# Designing a nanobody against ribosome-binding factor A

The target is ribosome-binding factor A from Rhodovulum: MENIAKAIEEVVRDRFADVRIVRVDVEEGQDHDGDQVFFVRVVFDSEIKDLDAAKLSGITRHLRSRLFDLGDERFPYTRFISQADFEGEAA

The starting nanobody is: EVQLQESGGGLVQAGGSLRLSCAASGSDLSGELMGWYRQAPGKQREVVAVISSRGSTSYVDSVKGRFTISRDNAKNTVYLQMNSLKPEDTAVYYCNVIGQEGGPGGEWGKGTLVTVSS

This is the structural model for those sequences.
């Protein structure tokens, strides 16, 4: 798990190298159908307007490619949350 | 199990406008980053606009200044206002949750066809 979580974080940080990524949280779990998946939460210190929409939409493809290289077929459900929104949720 | 229903497409002349709707059911999407996508014949599906839970937006360059994404969380609905339409905007338009596309529970809807005549 630590190796996989680190690999996921590396893909995220590489793809958004020009944005301050506050944290990348990776959790194992099951989807609605009971399939094993990852839940990935990306917290960034910026506004959504500072993120490239095309890079946002392509992230699961890039993560799946890296996971496949590691022998893992679990789908990486990825959620992007600004630090301001994350703090507002917690409040 | 989210179900997404796109609507509002049609045939319009270049320079015209359309407003697309994406109604969600089965799950509350108010906390999610939502996107509008389009797929032209023979091309890959591409994102055109993204909106955060708090209404912050991002657009691809080809639609900036012409398209506006918005959301009504009380109705669990996302909208795309398309102005100054060009023939190049002709595509089937889809909505989805950013980061869940193509996965279980992030399946694509039927989309809504937009045809822009010159």
């Amino acid at each position: 798990m630590e190796n996989i979580a680190k690999a996921i974080e590396e893909v995220v940080r590489d793809r958004f190298a020009d944005v301050r990524i506050v944290r990348v949280d990776v959790e194992e779990g099951q989807d609605h159908d009971g399939d094993q998946v990852f839940f990935v939460r990306v917290v960034f210190d910026s506004e959504i307007k500072d993120l490239d929409a095309a890079k946002l939409s392509g992230i699961t493809r890039h993560l799946r490619s890296r996971l496949f290289d590691l022998g893992d077929e679990r789908f990486p459900y990825t959620r992007f949350i600004s630090q301001a929104d994350f703090e507002g949720e917690a409040a | 199990e989210v179900q997404l229903q796109e609507s509002g497409g049609g045939l319009v002349q270049a320079g015209g406008s359309l407003r697309l709707s994406c109604a969600a059911s089965g799950s509350d999407l108010s906390g999610e980053l939502m996107g509008w996508y389009r797929q032209a014949p023979g091309k890959q599906r591409e994102v055109v606009a993204v909106i955060s839970s708090r209404g912050s937006t991002s657009y691809v360059d080809s639609v900036k200044g012409r398209f506006t994404i918005s959301r009504d969380n009380a109705k669990n609905t996302v909208y795309l206002q398309m102005n100054s339409l060009k023939p190049e905007d002709t595509a089937v338009y889809y909505c989805n949750v950013i980061g869940q596309e193509g996965g279980p529970g992030g399946e694509w809807g039927k989309g809504t066809l937009v045809t822009v005549s010159s």

Residues are numbered sequentially along each chain, not by an antibody scheme. Every structure and outcome here is a computed view of the interface, not a laboratory result.

The site has a helical part, including target I48, A53, L56, S57 and T60, and a strand running through Y77, T78, R79 and F80. Binder Y37, V47, V50 and I98 rest against the helical part, while L33 reaches both. The backbone of the binder's CDR3 loop hydrogen-bonds to the strand at G99 and P104. Binder E32 and R54 form salt bridges with target R79 and D85, respectively.

Each trial makes replacements in the working design, the best nanobody so far, and is compared with it.

## Trial 1: S56→T + P104→L

These substitutions are predicted to be neutral for affinity and are not kept. In CDR2, T56 fits more closely against target I48 and K49. Leucine at 104 trades proline's contact with target F75 for D31, H32 and D33. Its backbone bond to target Y77 survives, which may explain the tolerance.

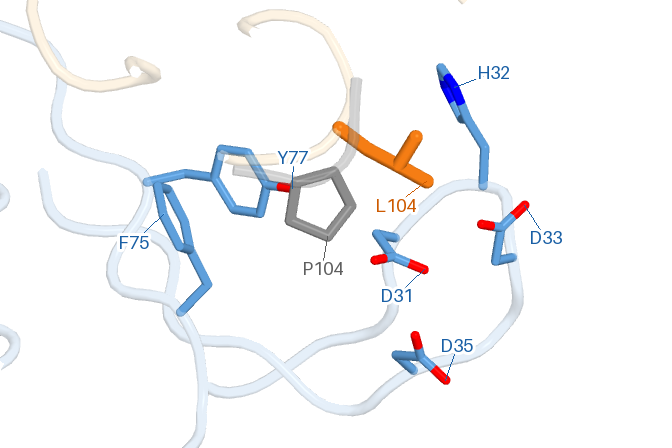
P104→L near target D31, H32, D33, F75 and Y77, with the old side chain gray, the new one orange and target residues blue. Dashes in these pictures mark polar contacts in a single prediction; the discussion ignores those that don't recur across predictions.

## Trial 2: L33→Q + S56→K

For predicted binding, this pair is very harmful. The variant cannot be placed reliably, so only the old contacts guide us. Binder L33 sits against target I48, L56 and F80, a hydrophobic patch that probably suits a polar amide poorly. Lysine at 56 could also be repelled by target K49.

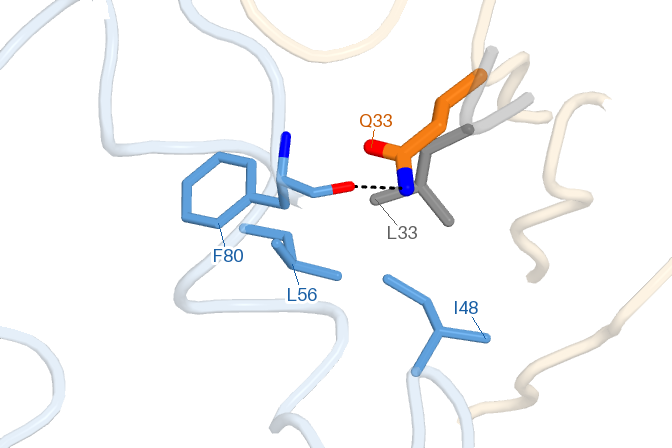
L33→Q beside target I48, L56 and F80.

## Trial 3: L33→M + R54→K

Introducing these replacements is expected to leave binding intact, and the working design stays. M33 keeps target I48 and L56 but loses F80, suggesting that another hydrophobic side chain can serve. K54 still touches target D85 without the salt bridge, which therefore looks dispensable.

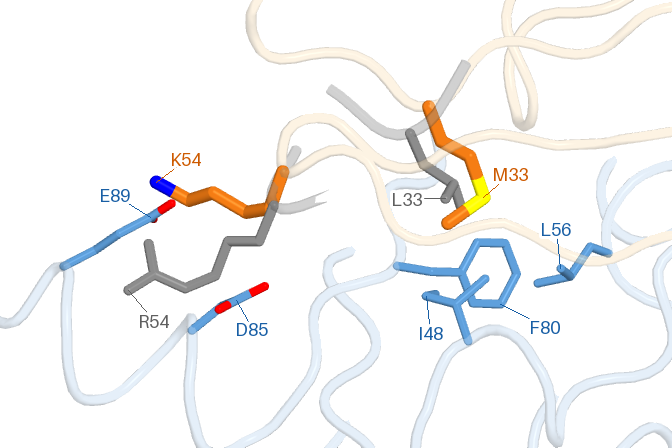
L33→M and R54→K with target I48, L56, F80 and D85.

## Trial 4: S56→K + I98→F

With this pair, modelled binding gets much worse, and no dependable complex emerges. Binder I98 lies against target L56, where a rigid aromatic ring may not fit. However, S56→K also appears in trial 2, so the lysine could contribute to both losses.

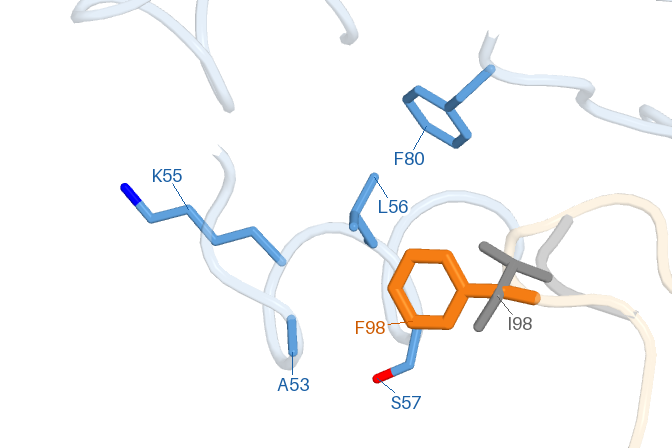
I98→F laid onto the earlier design's pose, near target A53, L56, S57 and F80.

## Trial 5: S58→V + Q100→F

For this variant, predicted affinity improves, and it becomes the working design. Valine gives up serine's contact with target I48 and hydrogen bond to the L51 backbone, resting instead on K49 and A53. F100 keeps glutamine's contact with target Y77 and adds R79, while the binder's G99 backbone gains a bond to target T60. Added nonpolar packing plausibly helps, though neither replacement can take the credit alone.

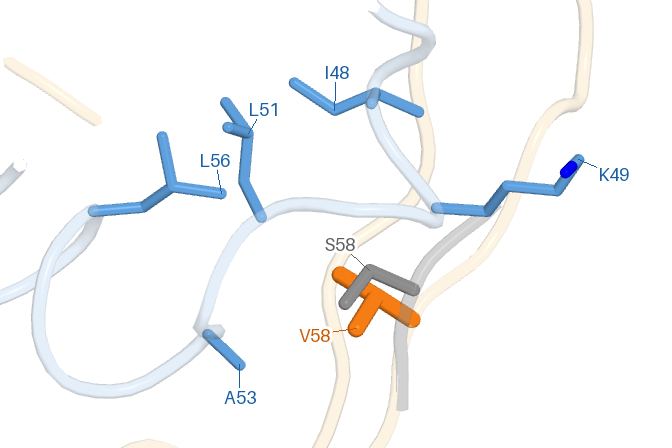
S58→V among target I48, K49, L51 and A53.

## Trial 6: T57→S + I98→V

This change is computed to be neutral for binding and is not carried forward. Binder position 57 only grazes target I48 and K49 either way. The shorter V98 retains target L56 but loses S57 and F80, and binder E101 loses its hydrogen bond to target T60, all at little apparent cost.

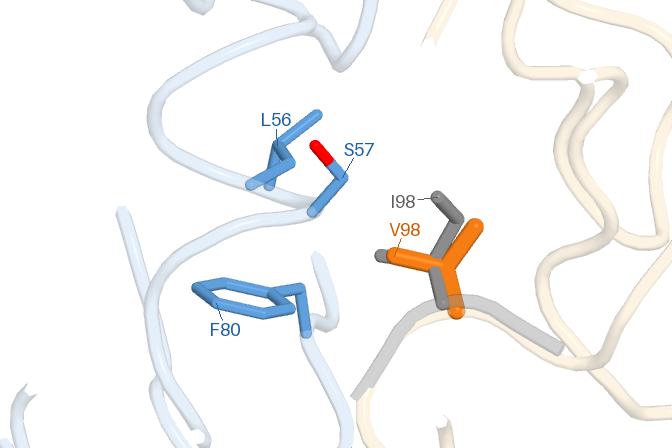
I98→V beside target L56, S57 and F80.

## Trial 7: S56→E + E101→I

These substitutions reduce predicted affinity. Binder E101 touches target S57 and hydrogen-bonds to T60, whereas I101 here only brushes T60 and F75. E56 settles against target I48, but binder I98 loses target F80. Looser CDR3 contact may explain the decline, though the new charge at 56 could contribute.

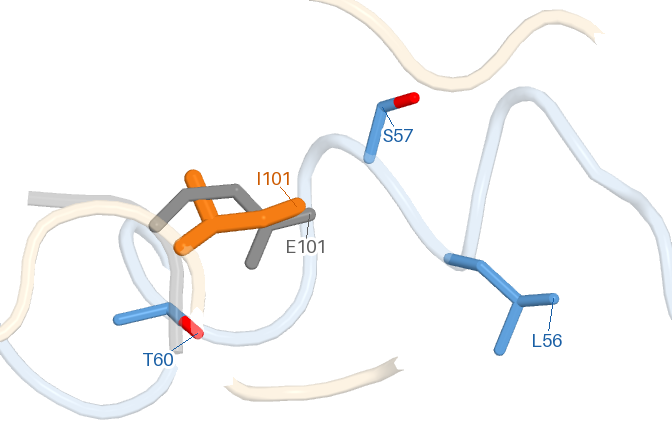
E101→I near target L56, S57 and T60.

## Trial 8: R54→P + S56→E

For modelled binding, this pair is inconsequential and is set aside. Proline removes the salt bridge to target D85, again suggesting that it matters little. E56 contacts target I48 and bonds to its backbone, but approaches the like-charged E47. Gains and losses may cancel.

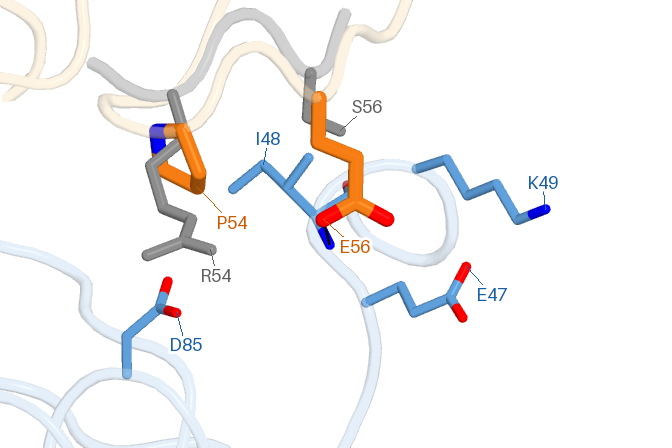
R54→P and S56→E with target E47, I48, K49 and D85.

## Trial 9: F100→I + G103→N

Introducing this pair is predicted to lower binding sharply, leaving no trustworthy pose. Isoleucine removes the ring that lies on target Y77 and R79. Binder G103 hardly contacts the target, but its flexibility may let the loop turn in a way that asparagine hinders.

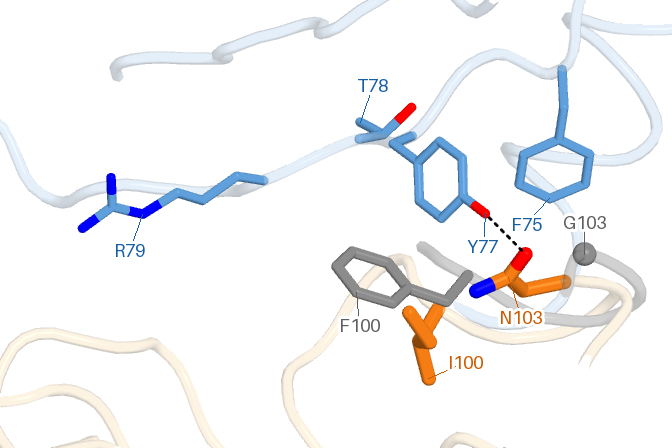
F100→I and G103→N near target F75, Y77 and R79.

## Trial 10: G99→H + F100→Y

Here computed binding gets much worse, and the binder's placement is uncertain. G99 bonds through its backbone to target T60 and T78. Such a close approach probably leaves little room for histidine, although the tyrosine may share the blame.

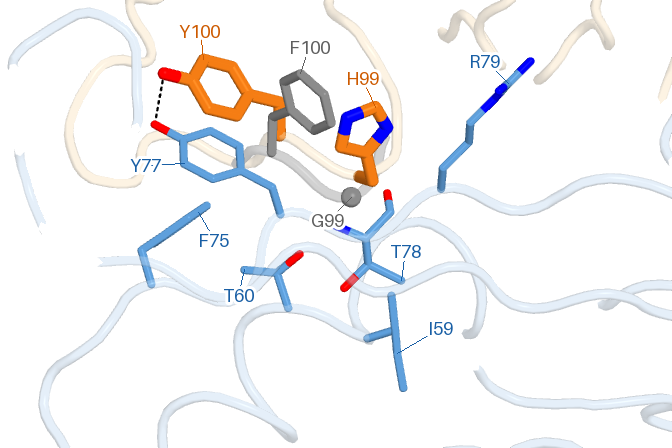
G99→H and F100→Y with target T60, Y77, T78 and R79.

## Trial 11: E101→G + G102→A

For this variant, predicted affinity declines steeply, with no reliable structure to inspect. Glycine at 101 deletes the side chain that meets target S57 and T60. Alanine at 102 restricts a backbone passing near target R64 and F75. Either could unsettle the loop.

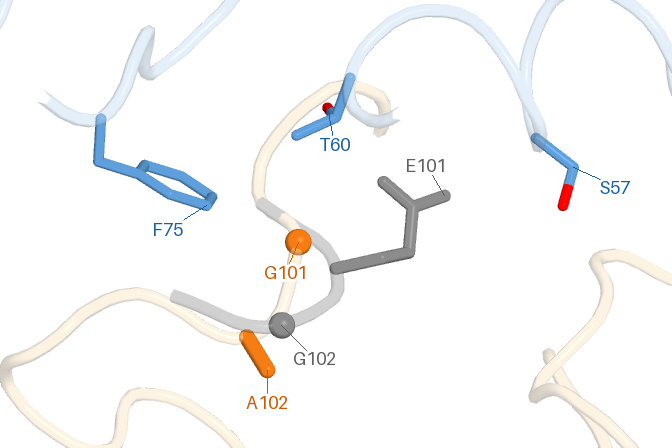
E101→G and G102→A near target S57, T60 and F75.

## Trial 12: V58→S + F100→Y

This change hurts modelled binding. Serine regains its bond to the target L51 backbone but gives up packing against K49 and A53. Y100 touches target Y77 without R79, and binder G99 and E101 both lose their bonds to target T60. This fits a preference for the less polar pair, without separating the two positions.

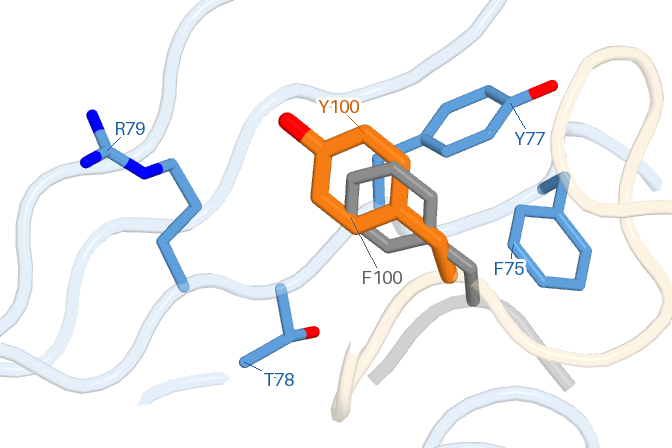
F100→Y beside target Y77 and R79.

## Trial 13: G99→E + F100→T

These substitutions greatly reduce predicted affinity, and no convincing complex forms. Glutamate adds bulk and charge where the binder backbone pairs with target T78, while threonine removes the ring beside target Y77. Both plausibly weaken the hold on the strand.

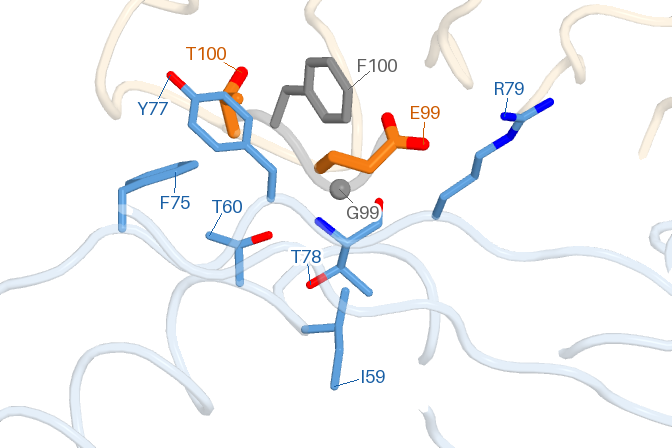
G99→E and F100→T with target T60, Y77, T78 and R79.

## Trial 14: V50→F + F100→W

For computed binding, this pair is very harmful. F50 reaches target I48, L51 and L56 in place of A53, but binder Y37, V47 and V58 lose target S57, A54 and A53, respectively. W100 keeps only target Y77. The extra bulk seems to displace neighboring contacts.

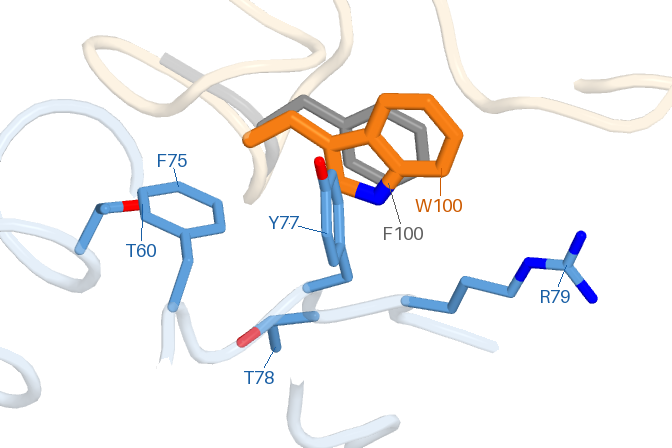
F100→W near target F75, Y77 and R79.

## Trial 15: G99→R + F100→Y

Introducing these replacements is expected to lower binding. R99 lies along target Y77, T78 and R79, but loses glycine's backbone bonds and brings positive charge close to R79. Binder E32 loses its salt bridge, and Y100 touches only target Y77. The new packing apparently cannot repay these losses.

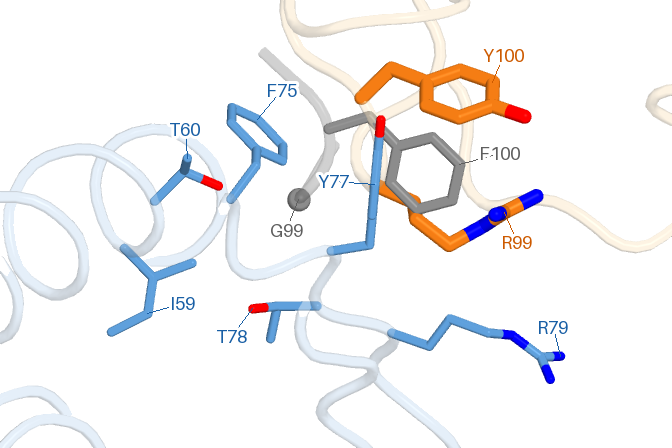
G99→R and F100→Y with target T60, Y77, T78 and R79.

## Trial 16: I98→V + E101→I

With this pair, predicted binding gets better, and both replacements are kept. V98 retains only target L56, while I101 rests on target S57 and bonds to T60 through its backbone. Binder Y37 and G102 gain hydrogen bonds to target S57 and R64, respectively, although G99 loses target T60 and F100 loses target R79.

Neither replacement brings a gain with its partner in trial 6 or 7. Perhaps the smaller valine lets the loop settle so that isoleucine fits.

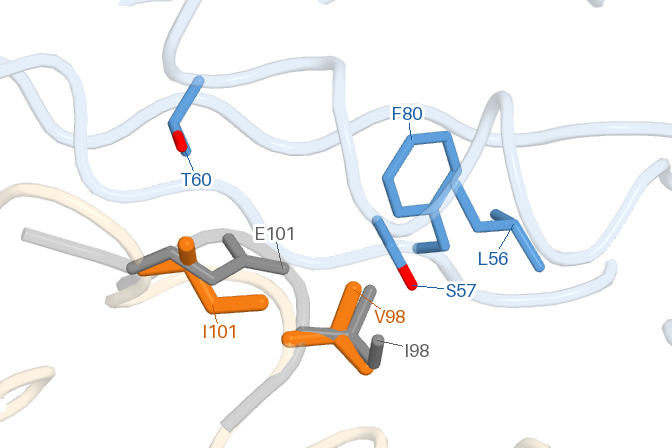
I98→V and E101→I with target L56, S57, T60 and F80.

## The final design

The overall best design carries S58→V + I98→V + Q100→F + E101→I: EVQLQESGGGLVQAGGSLRLSCAASGSDLSGELMGWYRQAPGKQREVVAVISSRGSTVYVDSVKGRFTISRDNAKNTVYLQMNSLKPEDTAVYYCNVVGFIGGPGGEWGKGTLVTVSS

It is predicted to bind far better than the start, with moderate confidence in the modelled interface.

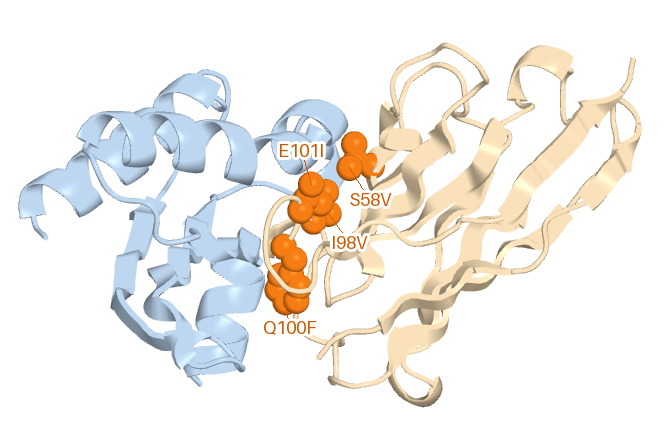
The whole final complex, with the target pale blue, the binder pale orange and side chains that differ from the start as orange spheres.

## What this target wants

Against the helical part, the predictions favor moderately sized hydrophobic binder residues: leucine or methionine at 33, valine at 50 and 58, and valine at 98 together with isoleucine at 101. Along the strand, they favor glycine at 99 for backbone pairing with target T78 and phenylalanine at 100 against target Y77. The best design also keeps binder E32 against target R79 and Y37 against target S57, though neither is varied.

Binder positions 54, 57 and 104 look more tolerant. The predictions disfavor variants with a polar residue at 33, lysine at 56, aromatic bulk at 50 or 98, or replacements of F100 or the glycines at 99, 102 and 103. Each of these warnings rests on paired replacements, so individual blame remains an inference.